# A helical minibinder against a viral Fe2OG dioxygenase

A tryptophan on a β-strand offers a broad aromatic face at a site otherwise built mostly from loops. The site belongs to the target, an Fe2OG dioxygenase domain-containing protein from Phycodnaviridae, and the binder is a helical protein of 66 residues. All interfaces here are modelled, and effects on binding are computed from those models, not measured.

Target sequence: MFHYYIEPKVIPDLLTEDEIEYIKKESIDKLKPSMTGDKNPVIRLDGRKSESAWFDDPDDPIINNIMRKCISHVDKPIGHCGILQVVRYKEGGFYKQHQDCMNFYQNPRMYTFIMALNDDYEGGETSFSNLDIKFKLKKGDCLFFHTLDNYEDFTSLALHGGQPVKSGEKWICTIWVHKHPYN

Starting binder: SIKEEKLEILLEIKKILVGIAKALDQYLKVTTHGDKEARTKAHDLLDFTKDVYNDVLEIEEEVRNE

In silico complex, binder last:
């Protein structure tokens, strides 16, 4: 048996229109610049330029339904889902290549679900530089990928980021599924 | 060597960032969604600390390639 990385895949139509509208409505007034150590994102281009909000209510039935749809694709119970993050990229917004799992986390992130809340923008592809592939998601679709290889080891093949948004605004939300119960 | 000394310093910085992440995770475990403002700040700080950790990984790679 040898090390390999399972390629990212698209799960079509994971989110319904009603779920998308709920997420946008509940997050729009909560969005604020992602913390990058510099509050002037136009000057600092070596990390991340985006706005984010968190759905941190464990009893939200709409978010729980989205979590159940995500978890159906993995071998972890729903109690391993982290909270949902909404991210908005305005024109020029981006996120450089990074890993979602690393020695930083006490409870490793095993799986990433990136869900498109819209698609009426240009640029902004989710790219895996070491796989030489890019994803431009249709509204409601989900990009699903493993954060680690088949032995649960770190792999640079999982490096990914958001290409700069050329026009419009890119809206996504993300759920991570953890190795251990989240709580 | 200077290269080895740089890598040892970067390792210590990573340990400090992990310690901050552990403390933020503990804070989130003992609080509830009723502490909404404080928990939002904690989630933001954890995400920020993660970005700093990624920057340290990049510096580390640059040093290894010197």
């Amino acid at each position: 048996m040898f090390h390999y990385y399972i390629e990212p895949k698209v799960i079509p139509d994971l989110l319904t229109e009603d779920e998308i509208e709920y997420i946008k409505k509940e997050s729009i007034d909560k969005l604020k610049p992602s913390m990058t150590g510099d509050k002037n994102p136009v000057i600092r281009l070596d990390g991340r330029k985006s706005e984010s909000a968190w759905f941190d209510d464990p009893d939200d039935p709409i978010i729980n339904n989205i979590m159940r749809k995500c978890i159906s694709h993995v071998d972890k119970p729903i109690g391993h889902c982290g909270i949902l993050q909404v991210v908005r990229y305005k024109e020029g917004g981006f996120y450089k290549q990074h890993q979602d799992c690393m020695n930083f986390y006490q409870n490793p992130r095993m799986y990433t679900f990136i869900m498109a809340l819209n698609d009426d923008y240009e640029g902004g592809e989710t790219s895996f530089s070491n796989l030489d592939i890019k994803f431009k998601l249709k509204k409601g679709d989900c990009l699903f990928f493993h954060t680690l290889d088949n032995y649960e080891d770190f792999t640079s093949l999982a490096l990914h980021g958001g290409q700069p948004v050329k026009s419009g605004e890119k809206w996504i939300c993300t759920i991570w599924v953890h190795k251990h119960p989240y709580n | 060597s200077i290269k080895e000394e740089k890598l040892e310093i970067l390792l210590e910085i990573k340990k400090i960032l992990v310690g901050i992440a552990k403390a933020l995770d503990q804070y989130l475990k003992v609080t509830t969604h009723g502490d909404k403002e404080a928990r939002t700040k904690a989630h933001d700080l954890l995400d920020f600390t993660k970005d700093v950790y990624n920057d340290v990984l990049e510096i580390e790679e640059e040093v290894r390639n010197e």

Every mutation is in the binder. Each design is compared with its parent, the best design so far, and its mutations are carried forward only where stated.

## Helix 1 and the acidic face of helix 2

The mutation p.Asp25Glu leaves predicted binding essentially unchanged. On helix 1, the aspartate only grazes target Gln106, whereas the longer glutamate lies against target Tyr105 and Gln106 and hydrogen-bonds to the backbone of Gln106 and Asn107. Binder His43 loses its hydrogen bond to target Asp56, which may offset these additions.

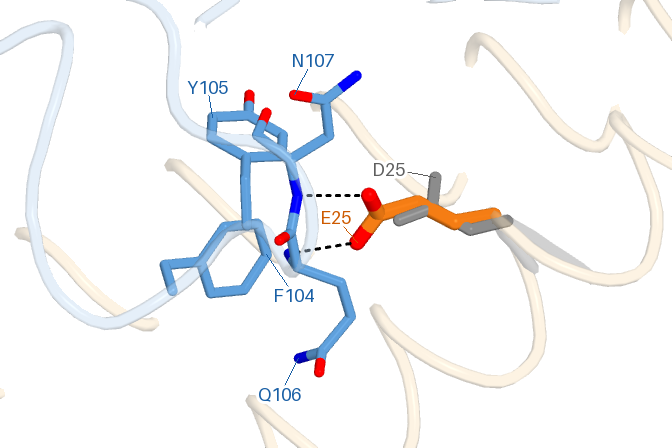
The site of p.Asp25Glu, with the old side chain in gray, the new one in orange, and target Phe104, Tyr105, Gln106 and Asn107 in blue. Throughout, dashed lines are the polar contacts of just the one model drawn; some don't hold up in repeat predictions, and the text doesn't count them.

With p.Lys29Glu/p.Asp44Phe/p.Asp51Thr, the predicted loss is large. In the parent, binder Lys29 touches target Asn183. On helix 2, binder Asp44 and Asp51 form salt bridges to target Lys32 and Arg48 and hydrogen bonds to target Trp54 and Tyr95, respectively. The mutant cannot be placed reliably on the target. Removing acids that face basic residues is a plausible cause, but the mutations cannot be judged separately.

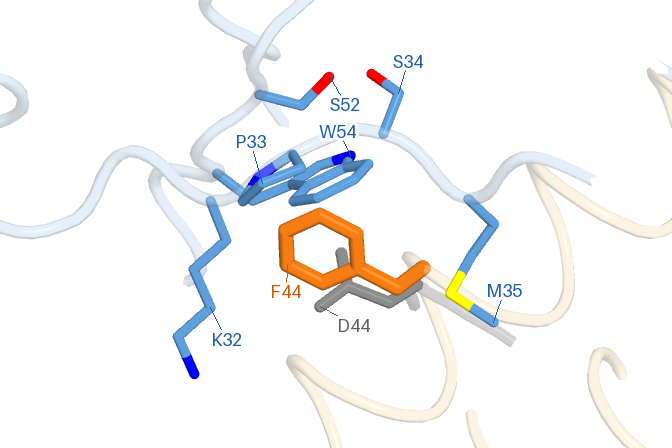
Binder p.Asp44Phe beside target Lys32, Met35 and Trp54.

The design p.His33Asn/p.Leu45Ile/p.Phe48Leu ranks lower than the parent. In the binder's loop, His33 rests on target Pro58, while asparagine only brushes target Asp56 and Asp57. Binder position 45 loses a faint contact with target Met35. Binder Phe48 covers target Met35 and Thr36, but the smaller leucine scarcely reaches target Leu45 and Arg48. Thinner packing, along with the lost salt bridge from binder Asp44 to target Lys32, probably accounts for the decline.

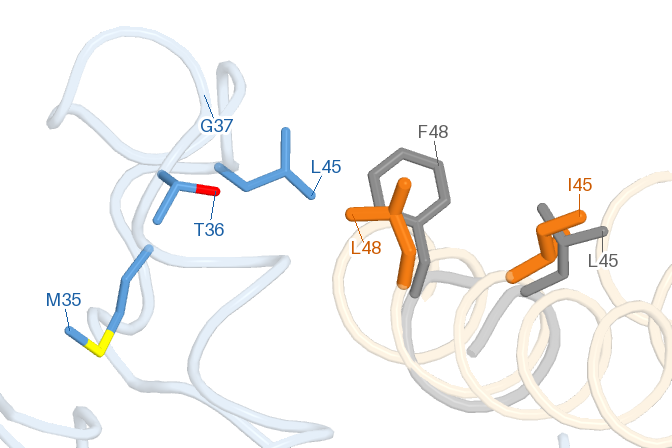
Binder p.Phe48Leu and p.Leu45Ile with target Met35, Thr36, Gly37 and Leu45.

Combining p.Ala21Leu/p.Arg39Tyr/p.Asp51Phe is expected to give a much weaker binder. Binder position 21 stays against target Phe104. Binder Tyr39 trades a salt bridge with target Asp56 for packing against Trp54 and Ile83, and binder Phe51 replaces polar bonds to target Arg48 and Tyr95 with packing around Tyr95, Lys96 and His98. The binder also shifts, and the new aromatic contacts seem a poor exchange for paired charges.

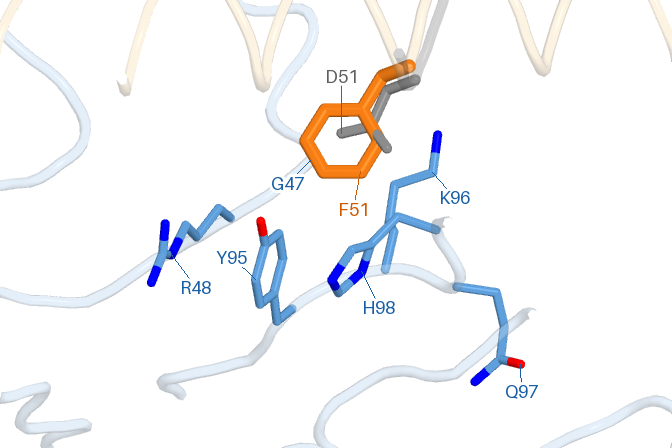
Binder p.Asp51Phe near target Arg48, Tyr95, Lys96 and His98, with the old binder superimposed on the new pose.

The conservative p.Asp44Glu ranks level with the parent. Glutamate still lies against target Lys32 and Trp54, though without the aspartate's salt bridge and hydrogen bond. Farther along helix 2, binder Glu62 gains a salt bridge to target Arg44, which may compensate.

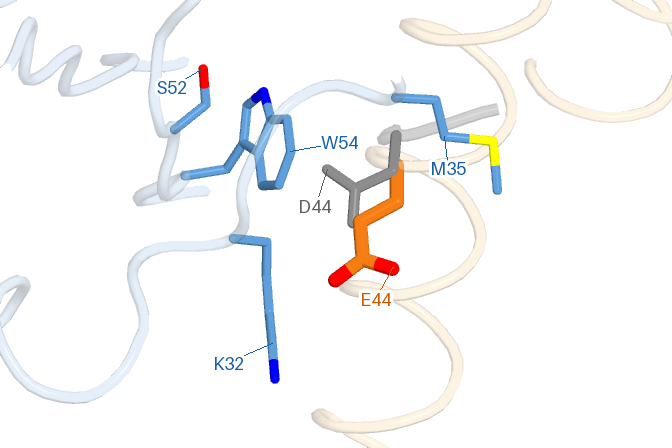
Binder p.Asp44Glu with target Lys32, Met35, Ser52 and Trp54.

At the same position, p.Asp44Gln is predicted to diminish binding. Glutamine touches target Lys32 and Trp54 as glutamate does, and binder Asp55 loses its salt bridge to target Lys96. Since glutamine and glutamate are similar in shape, the comparison suggests that negative charge helps here even without a direct salt bridge.

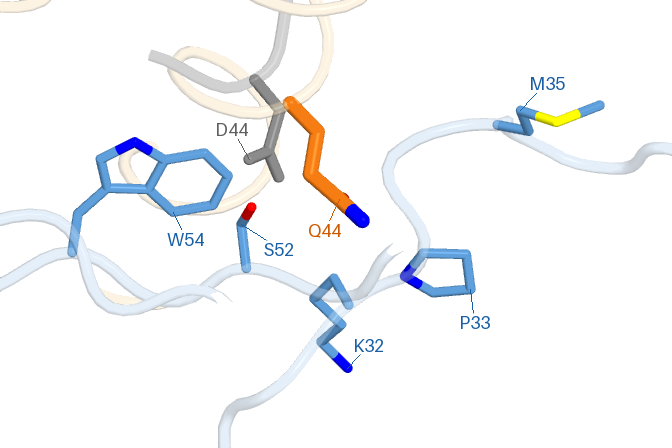
Binder p.Asp44Gln with target Lys32, Pro33, Met35 and Trp54.

## The target loop from Asp100 to Arg109

The mutation p.Leu17Asp brings a predicted gain and is carried forward. Its own contacts do not explain this: the helix 1 leucine barely reaches target Phe104, and the aspartate barely reaches Met102. The binder as a whole shifts, however. Its Ala21, Leu46 and Thr49 leave target Phe104, while its Val18 packs against target Tyr105 and its Asp25 hydrogen-bonds to that tyrosine. The benefit may come from this new seating.

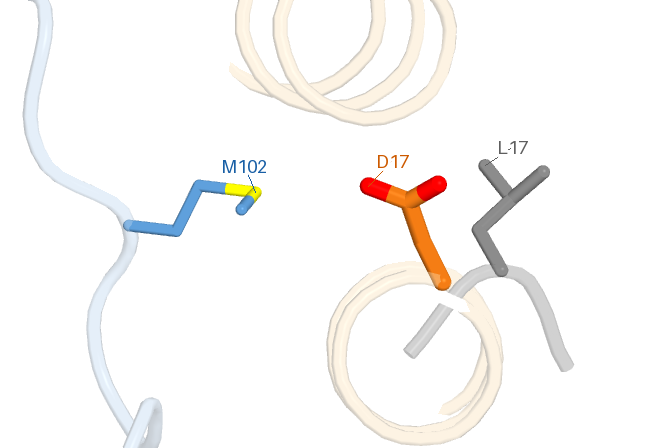
Binder p.Leu17Asp near target Met102.

On the new parent, p.Lys22Met is predicted to be neutral. Lysine contacts target Gln106, and methionine, similarly flexible but uncharged, extends that contact to Tyr105. The added packing apparently counts for little alone.

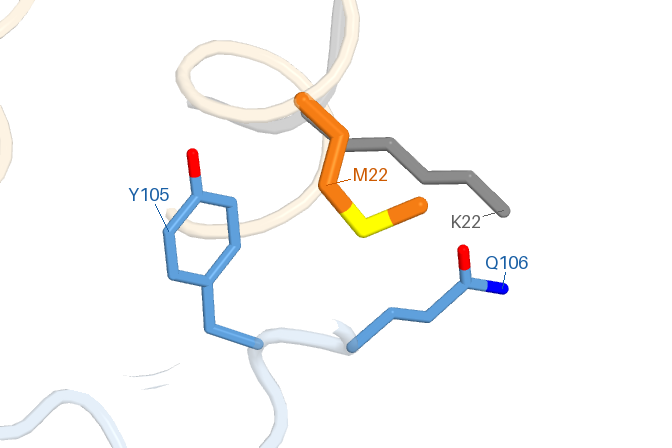
Binder p.Lys22Met beside target Tyr105 and Gln106.

The design p.His33Tyr/p.Asp47Trp/p.Lys50Leu ranks far lower. In the parent, binder His33 lies against target Asp56 and Pro58, and binder Lys50 pairs with target Asp100. Binder Asp47 pairs with target Arg48, rests on Trp54 and hydrogen-bonds to Gln85. No dependable arrangement emerges for the mutant complex. A bulky indole may fit badly in the aspartate's polar niche, although either of the other mutations could contribute.

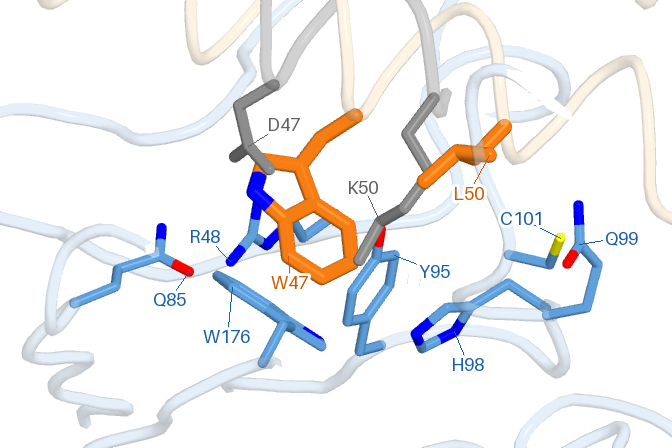
Binder p.Lys50Leu and p.Asp47Trp among target Arg48, Gln85, Tyr95 and His98.

Predicted binding holds steady with p.Ala21Val/p.Thr49Ser/p.Tyr53Phe. Binder Val21 keeps target Tyr105 and adds Met102, while binder Ser49, like the threonine, only skims that methionine. Binder Phe53 loses the tyrosine's hydrogen bond to the backbone of target Asn103, but retains its packing and reaches target Phe154. The extra nonpolar contact may balance the missing bond.

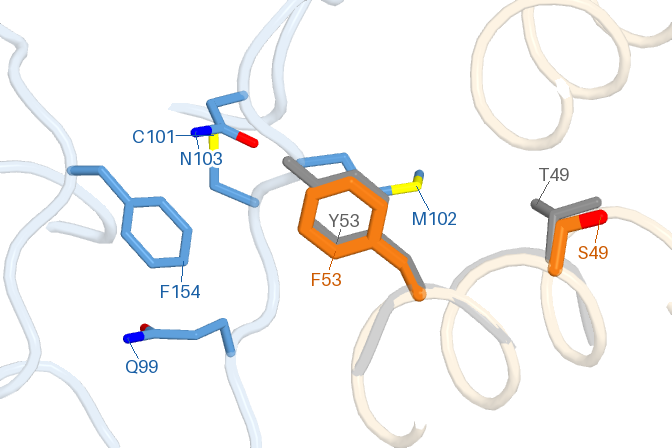
Binder p.Tyr53Phe and p.Thr49Ser with target Met102, Asn103 and Phe154.

Together, p.Lys15Met/p.Lys22Met/p.Lys50Tyr are predicted to boost binding, and this design becomes the parent. Binder Met15 largely gives up the lysine's contact with target Phe104, and binder Met22 again spans target Tyr105 and Gln106. At binder position 50, lysine pairs with target Asp100 but sits near the positive charge of Arg109. Tyrosine instead packs against target Asp100, Met102 and Arg109 and hydrogen-bonds to the arginine. Relief of that repulsion is a reasonable explanation, especially as p.Lys22Met alone is neutral, but no design isolates the tyrosine.

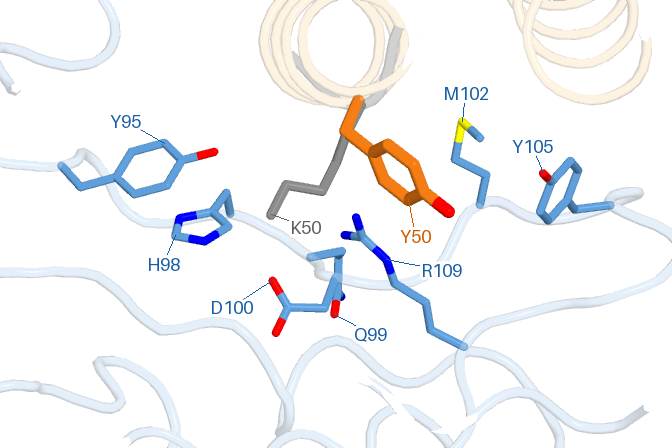
Binder p.Lys50Tyr among target Asp100, Met102, Tyr105 and Arg109.

## Helix 1 and the binder's connecting loop

In this background, p.Asp25Glu yields neither a predicted gain nor a loss. The aspartate hydrogen-bonds to target Tyr105 and Tyr182. Glutamate bonds to target Tyr105 and Asn107 while still touching Tyr182, so this polar patch appears to accommodate either length of acid.

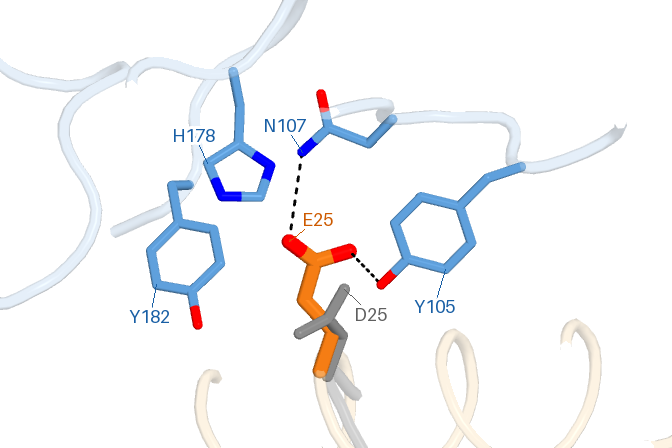
Binder p.Asp25Glu with target Tyr105, Asn107 and Tyr182.

The reversion p.Asp17Leu ranks about the same as the parent. Either side chain merely grazes target Met102. Elsewhere, binder Asp47 gains a hydrogen bond to target Gln85 as binder Tyr50 loses its bond to target Arg109. The earlier advantage of aspartate thus seems to depend on the surrounding sequence.

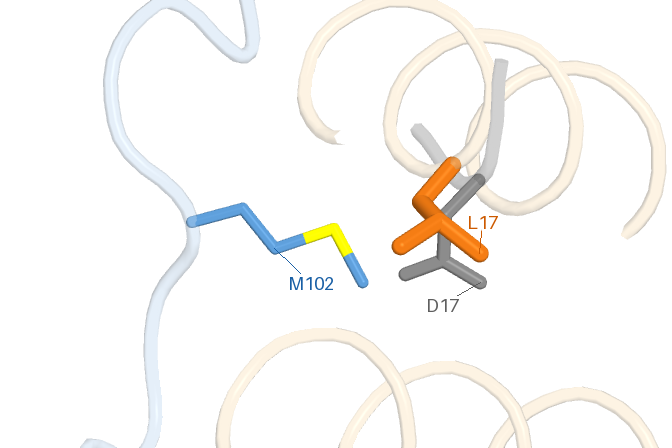
Binder p.Asp17Leu near target Met102.

In the binder's loop, p.Thr32Pro makes no appreciable difference to predicted binding. Neither residue has a lasting contact with the target. The loop seems to tolerate proline's restricted backbone, although binder Asp25 lets go of target Tyr182.

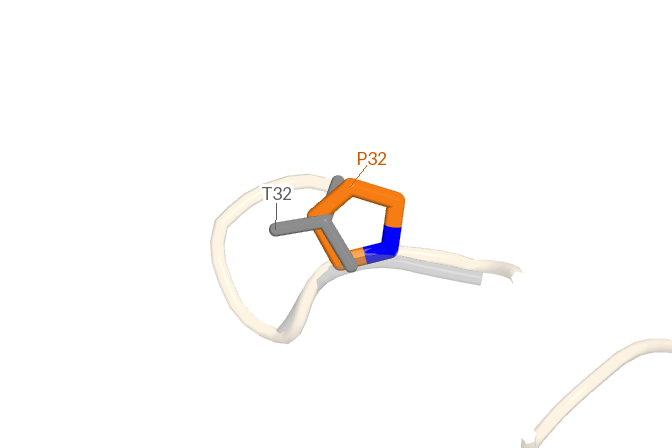
Binder p.Thr32Pro, with no target residue near enough to be drawn.

## The middle of helix 2

The design p.Phe48His/p.Asp51Glu/p.Tyr53Trp is expected to be a weaker binder. The more polar binder His48 retains little of the phenylalanine's packing against target Leu45. Binder Glu51 keeps the salt bridge to target Arg48 but loses the hydrogen bond to Tyr95. Binder Trp53 exchanges target Phe154 for Phe104 and forfeits the bond to the Asn103 backbone. Any of these changes in fit could contribute.

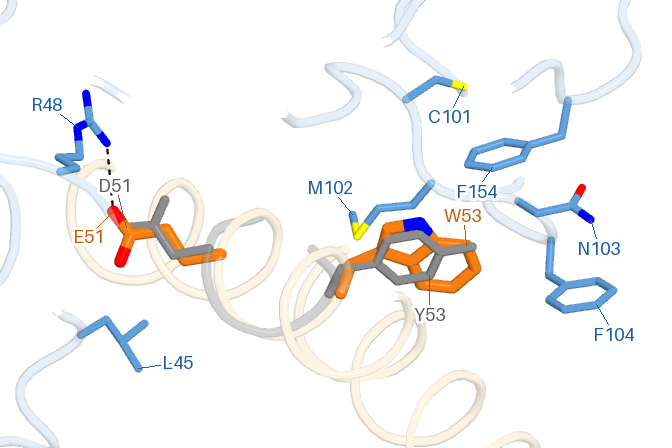
Binder p.Tyr53Trp and p.Asp51Glu with target Arg48, Met102, Asn103, Phe104 and Phe154.

## The whole interface

The best design overall carries p.Lys15Met/p.Leu17Asp/p.Lys22Met/p.Lys50Tyr. It ranks far higher than the starting binder, and its interface is predicted with confidence.

Final binder: SIKEEKLEILLEIKMIDVGIAMALDQYLKVTTHGDKEARTKAHDLLDFTYDVYNDVLEIEEEVRNE

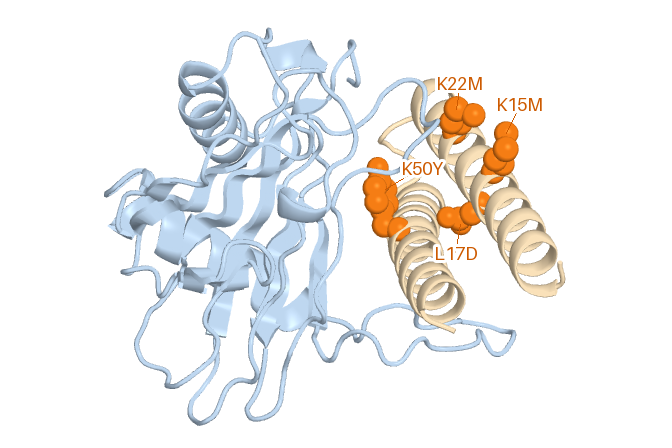
The final complex, with the target in pale blue, the binder in pale orange and the side chains that differ from the start as orange spheres.

The predictions favor an acidic face on binder helix 2, with Asp47 and Asp51 meeting target Arg48 and either aspartate or glutamate at position 44 beside target Trp54. On the flanks, binder Arg39 and His43 engage target Asp56, binder Phe48 covers target Leu45, and binder Glu58 pairs with target Lys96.

Around target Met102, the favored design offers aromatic rings: tyrosine at binder position 50, next to target Arg109, and tyrosine at 53, where phenylalanine also appears acceptable. Helix 1 meets target Tyr105 with nonpolar side chains at binder positions 18, 21 and 22 and an acid at 25. Binder positions 17 and 32 tolerate the alternatives tried in the final background.

The predictions disfavor removing the charge at binder position 44. They also weigh against replacing the salt-bridging residues at 39, 47 and 51 with bulky aromatics, and against a smaller or more polar side chain at 48, although those lessons rest on combined mutations.